Substitutions in a minibinder against a MATH domain-containing protein

The target is a MATH domain-containing protein from Pancrustacea.

Target sequence: MALLHRFVKLHDRGNTHVFSFVVTRSVTRDLHRDVTSKELTYGYQRWAITFSRTDKLLGVYLVWRNPCDGMRVYIDFTFTILNREHFSVNEAFTGKQVKFTLDSPAQGNRRLITMDDLYSRNFTDENGEFQLELTVANIRTVYETELRIPAAANGTMSPRKEIKVSAKTARKISPASARDKSERM

Starting binder sequence: SRIEVDVERDDERNAIRIKIMITIDPDEEVTIRFRVTNVRDLLIEISVDEDGDPIIRIIVEIDDDN

Predicted starting complex, target first:
Amino acid sequence: MALLHRFVKLHDRGNTHVFSFVVTRSVTRDLHRDVTSKELTYGYQRWAITFSRTDKLLGVYLVWRNPCDGMRVYIDFTFTILNREHFSVNEAFTGKQVKFTLDSPAQGNRRLITMDDLYSRNFTDENGEFQLELTVANIRTVYETELRIPAAANGTMSPRKEIKVSAKTARKISPASARDKSERM
Amino acid sequence: SRIEVDVERDDERNAIRIKIMITIDPDEEVTIRFRVTNVRDLLIEISVDEDGDPIIRIIVEIDDDN
């Protein structure tokens, strides 16, 4: 059996990237269980997609996987469920410059599509699988902090502190050098 | 207080690395407000030198050409 493989070129900067996924039935099968994708890299940050199902609704979230205190990320993203019949009836959710922080590392839509629509409106194939695209663009990262160093008393200094903010470590060859890939969840 | 800054361009990665070292007198209270955008990587270390003077080291890597 030959699988059709799609490639979408990736840029390792704030350009538009598209990630394509085949979402298997196991992702949507269990109520009230979040299912998280493999990690992907965009804008020197690590991301994942989480699906969350209630009885009647499928939610989808973009999750910032390497958050840290003092750091915030703004990103444009779109989730698109591809309709098998025609693109004009795709289901989509778009966030523009959505803010991600340590306290709020997941952002999305809890009501991306109803389960009835997912299975009855030509989104799923004969195996109950569907295609999801994540489009990301215009990432902006900001680190901001205030450091207050008190005057020493009796020559005793404050304990040593270290604050690390670590995006996915870039190699000499860009970390976004991974080619466009479809993933099954 | 004394501030030393070193800036290095990495053309292969389209990145700029900025290293800042701040030495603070021990009888001095200092507030440092630090804000950087387009951050790839960041390290802030607060320590003391051999004489007990506070030292703040900041190493940040940001996007170039943005």

All structures and outcomes described here come from computation, and none has been measured in an experiment.

1. The first trial puts arginine in place of the binder's Val36, a strand residue that rests against target Tyr143 and hydrogen-bonds to its backbone. Predicted affinity falls, so the starting design remains the parent, the design on which further substitutions are made. The variant cannot be placed reliably on the target; a long, charged side chain probably suits this aromatic surface poorly.

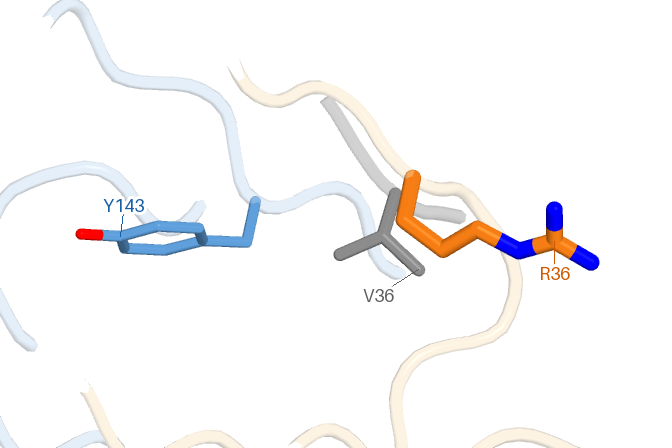
Arginine in place of Val36 near target Tyr143, with the old side chain gray, the new one orange and the target blue. The close-ups each come from a single predicted structure, whose polar contacts are dashed; the discussion ignores those that don't recur across predictions.

2. Next comes aspartate in place of Thr37, which lies against target Val142. The modelled interaction gets stronger, and this becomes the parent. Asp37 only grazes the target, but the binder shifts: its Val39 gains a backbone bond with Thr141, while its Val36 and Glu29 reach Val165 and Met157. The benefit may come from that repositioning.

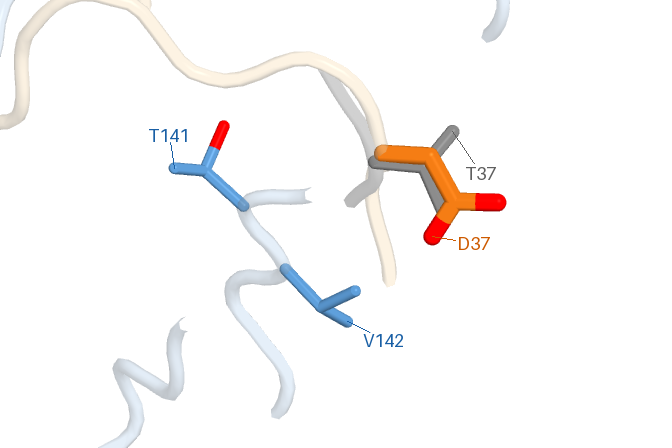
Aspartate in place of Thr37, with target Thr141 and Val142.

3. Proline goes in place of Asp11, a loop residue with no lasting target contact. Computed binding goes down. Proline makes no contact either, yet binder Val39 loses its packing against target Val142 and Tyr143, perhaps an indirect effect of constraining the loop.

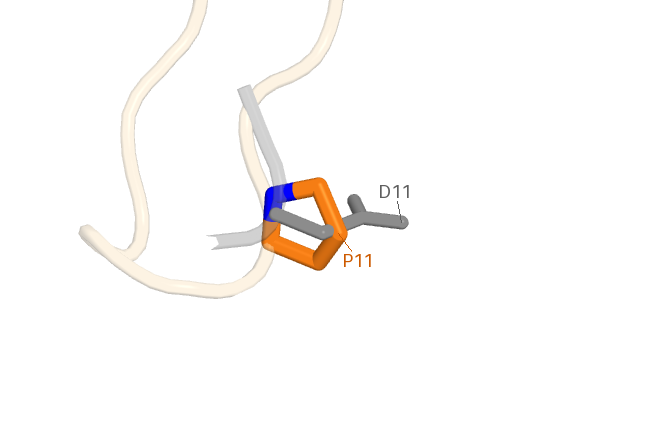
Proline in place of Asp11, with no target residue close enough to draw.

4. This trial tests valine in place of Ile24, a strand residue touching target Ile149. The substitution is predicted to be damaging. Valine, one carbon smaller, appears too short to keep that hydrophobic contact, and the binder's Glu29 and Val39 also lose packing.

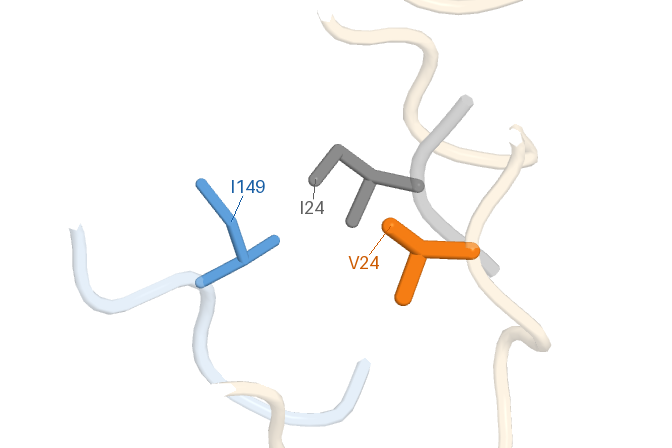
Valine in place of Ile24, with target Ile149.

5. Glutamate goes in place of Asp27, a loop residue that brushes target Ala151, Gly155 and Thr156. Predicted affinity falls sharply, and no dependable bound arrangement emerges. Such faint contacts do not explain so large an effect.

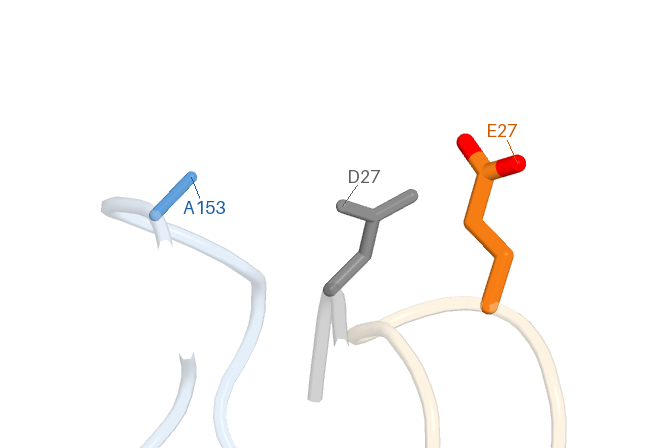
Glutamate in place of Asp27, overlaid on the parent's pose near target Ala153.

6. In the same loop, alanine goes in place of Pro26, whose backbone bonds to target Ala152. The modelled interaction gets weaker. That bond survives, but the binder moves and loses packing against target Val142, Met157 and Val165. Proline's rigidity may help hold the neighboring strand in position.

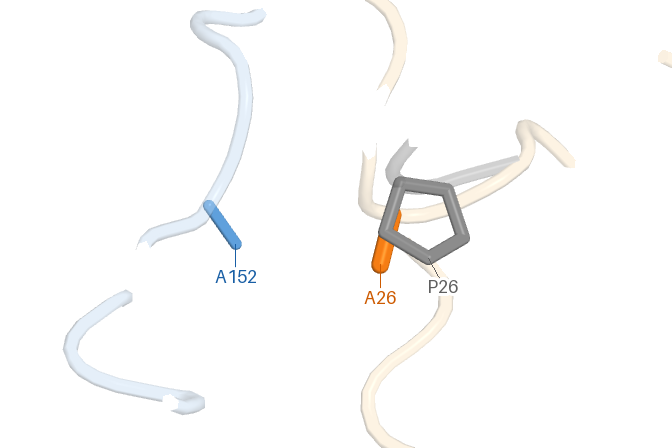
Alanine in place of Pro26, with target Ala152.

7. Proline goes in place of Val39, a loop residue that hydrogen-bonds through its backbone to target Arg13 and Thr141 and touches Met71, Val142 and Tyr143. Computed binding goes up, making this the parent. Pro39 only skims Met71 and Thr141, but the binder resettles, bringing its Ser1, Asp27 and Glu29 to target Lys161, Ser158 and Arg160, respectively. These distant gains may outweigh the contacts lost.

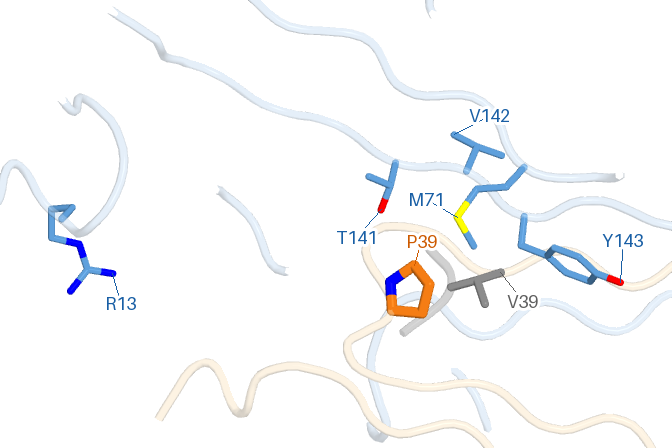
Proline in place of Val39, with target Arg13, Met71, Thr141, Val142 and Tyr143.

8. This trial combines tyrosine in place of Arg33 with valine in place of Ile44. Arg33 forms salt bridges with target Glu146 and Glu162 and backbone bonds with Ile163 and Val165, while Ile44 touches target Tyr143. The pair is expected to reduce affinity greatly, and the binder's placement becomes uncertain. Losing the positive charge is a plausible cause, though neither substitution is tested alone.

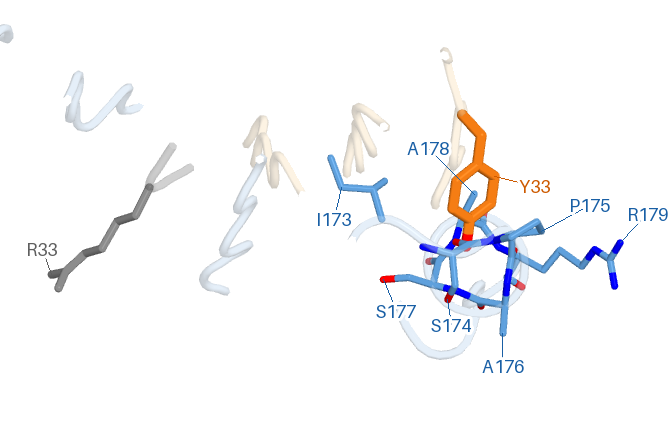
Tyrosine in place of Arg33, overlaid on the parent's pose, with target Ile173 through Arg179.

9. Aspartate goes in place of Glu29, and leucine in place of Val36. Glu29 forms a salt bridge with target Arg160 and backbone bonds with Pro159 and Lys161; Val36 touches target Tyr143 and Ala167. Predicted affinity falls. In the shifted complex, Asp29 bonds to the backbone of target Ala151 instead, and Leu36 keeps Tyr143 but loses Ala167. Either the shorter acid or the bulkier hydrophobic residue could be responsible.

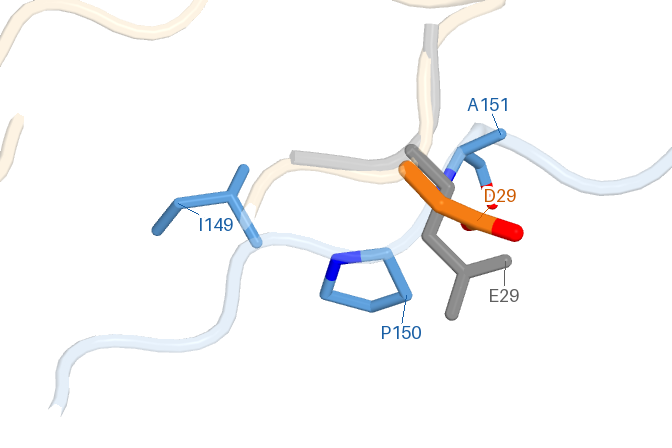
Aspartate in place of Glu29, with target Ile149, Pro150 and Ala151.

10. Glycine goes in place of Glu29, the partner of target Arg160. This is predicted to be severely damaging, leaving no trustworthy model of the complex. Glycine removes the charge and loosens the backbone, both of which probably matter at the start of this strand.

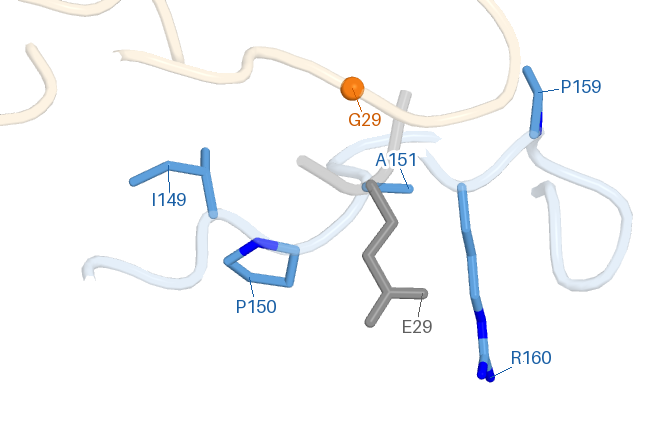
Glycine in place of Glu29, overlaid on the parent's pose, with target Ile149 through Ala151, Pro159 and Arg160.

11. Valine in place of Ile32 comes with threonine in place of Pro54. Ile32 pairs with the backbone of target Leu147 and touches Ile163, while Pro54 touches target Ile149. The combination is predicted to be advantageous and becomes the parent. Val32 keeps the backbone bond, Thr54 still meets Ile149, and binder Ile20, Arg33 and Ile56 gain contacts with target Val165, Lys164 and Leu147. The strands may fit together better, but neither substitution can be credited separately.

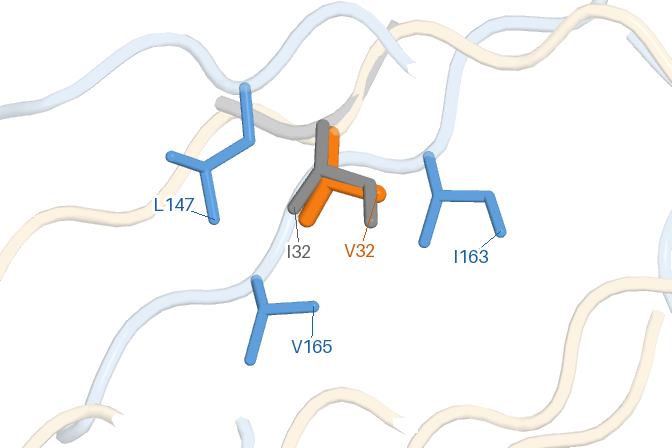
Valine in place of Ile32, with target Leu147, Ile163 and Val165.

12. Threonine goes in place of Asp6, a strand residue without a consistent target partner. Computed binding is essentially unchanged, and the parent stays. Thr6 finds no partner either, which probably accounts for the tolerance, although binder Val5 loses touch with target Ile173.

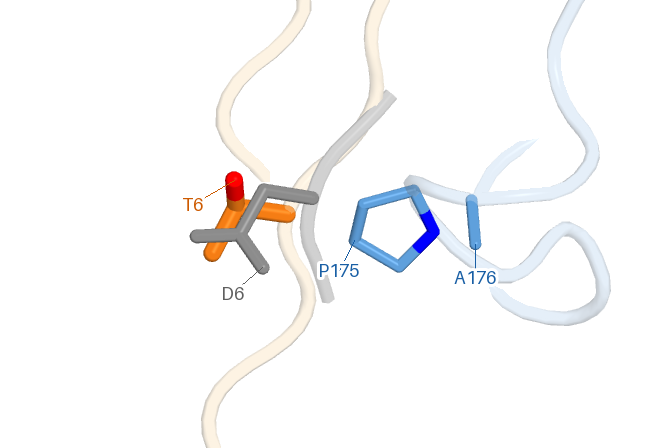
Threonine in place of Asp6, with target Pro175 and Ala176.

13. Glycine in place of Asp6 is paired with phenylalanine in place of Arg35. Arg35 lies against target Glu144, near the like-charged Arg72, and bonds to the backbone of Val165 and Ala167. The modelled interaction gets weaker. The binder shifts, though Phe35 keeps the packing and backbone bonds, adds target Val142 and removes the apparent repulsion. These contacts do not explain the decline; Gly6, still without a partner, might destabilize its strand.

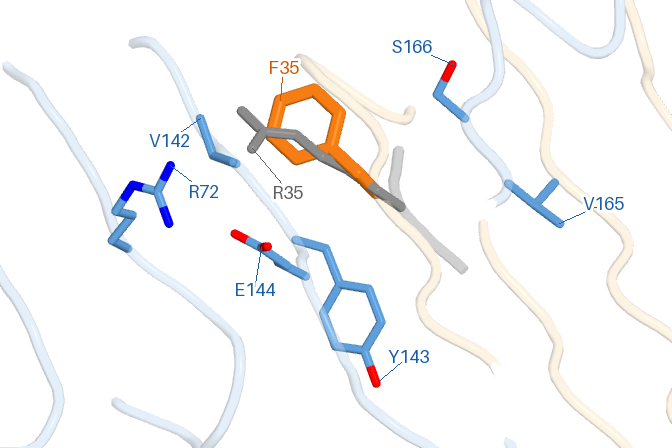
Phenylalanine in place of Arg35, with target Arg72, Val142 through Glu144, Val165 and Ser166.

14. Alanine goes in place of Ser1, which grazes target Ile163 and Ser182, and glutamate in place of Asp27, which grazes target Ala151. The pair is predicted to be tolerated, with no clear gain, and is not kept. Ala1 has no stable contact, Glu27 still brushes Ala151, and some packing against target Ile163 and Lys164 disappears. The contrast with trial 5 suggests that glutamate's effect depends on the rest of the binder.

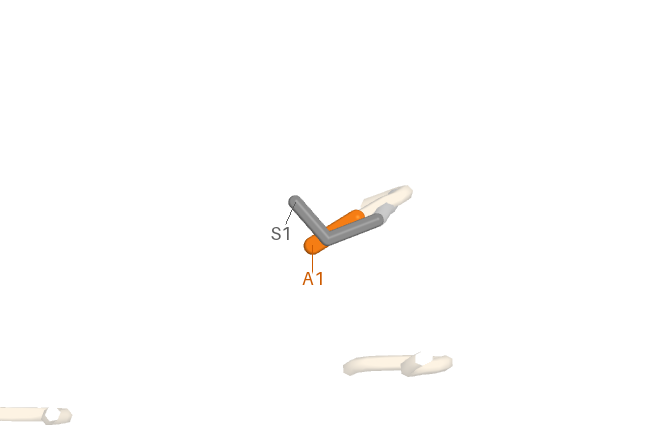
Alanine in place of Ser1, with no target residue close enough to draw.

15. Tyrosine goes in place of Val32, the backbone partner of target Leu147. Computed binding goes down steeply. Tyr32 touches Leu147, but the backbone bond is gone and the binder docks differently. A site that accepts isoleucine and valine probably lacks room for the ring.

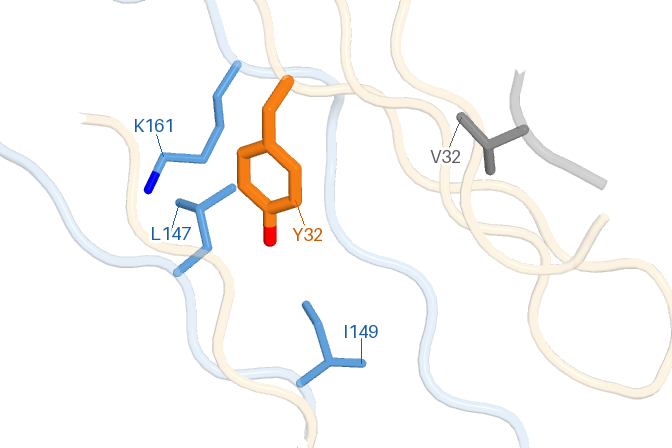
Tyrosine in place of Val32, with target Leu147, Ile149 and Lys161.

16. Lysine goes in place of Arg33, which bridges target Glu146 and Glu162 and lies against Lys164. Predicted affinity holds about level, and the parent is retained. Lys33 keeps the packing, the backbone bonds and the Glu162 salt bridge, though not the bridge to Glu146. A long, positive side chain seems sufficient.

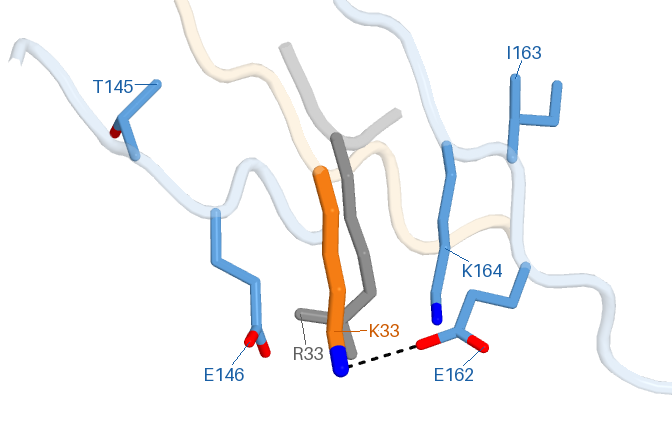
Lysine in place of Arg33, with target Thr145, Glu146 and Glu162 through Lys164.

17. Lysine goes in place of Glu29, which lies against target Arg160, and glutamate in place of Arg33, the partner of target Glu146 and Glu162. The modelled interaction gets far weaker. The binder sits differently, and neither new residue holds a target contact. Both reversals would set like charges together in the parent's arrangement, so repulsion is a likely cause, though their shares are unknown.

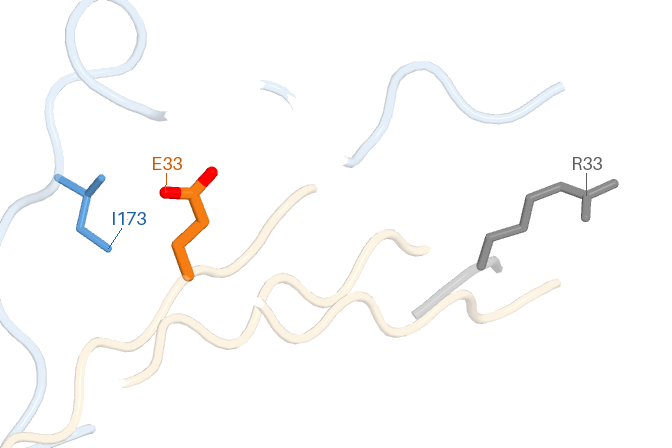
Glutamate in place of Arg33, with target Ile173 and the parent overlaid on the variant's pose.

The best design overall comes from trial 11. It carries Val32, Asp37, Pro39 and Thr54, and its predicted binding is far stronger than that of the starting design.

Final binder sequence: SRIEVDVERDDERNAIRIKIMITIDPDEEVTVRFRVDNPRDLLIEISVDEDGDTIIRIIVEIDDDN

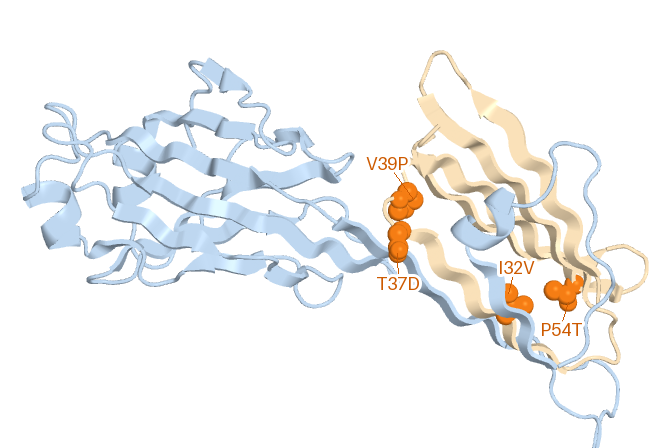
The final complex, with the target pale blue, the binder pale orange and the substituted side chains as orange spheres.

The predictions favor a binder whose strand from Glu29 to Val36 pairs backbone to backbone with two target segments, Tyr143 to Ile149 and Lys161 to Ala167. Along that strand, they prefer glutamate at 29 beside target Arg160, arginine or lysine at 33 facing target Glu146 and Glu162, and compact, branched hydrophobic residues at 32 and 36.

Hydrophobic packing supports this pairing in the models: binder Ile24, Ile46 and Ile56 cover the target's Leu147 and Ile149, while binder Phe34, Leu42 and Ile44 gather around target Tyr143. Prolines at binder positions 26 and 39 and aspartate at 37 are also favored, apparently for how they position the binder.

The predictions argue against glycine at 29, tyrosine at 32, arginine at 36, a shorter side chain at 24, proline at 11, and reversing the charges at 29 and 33 together.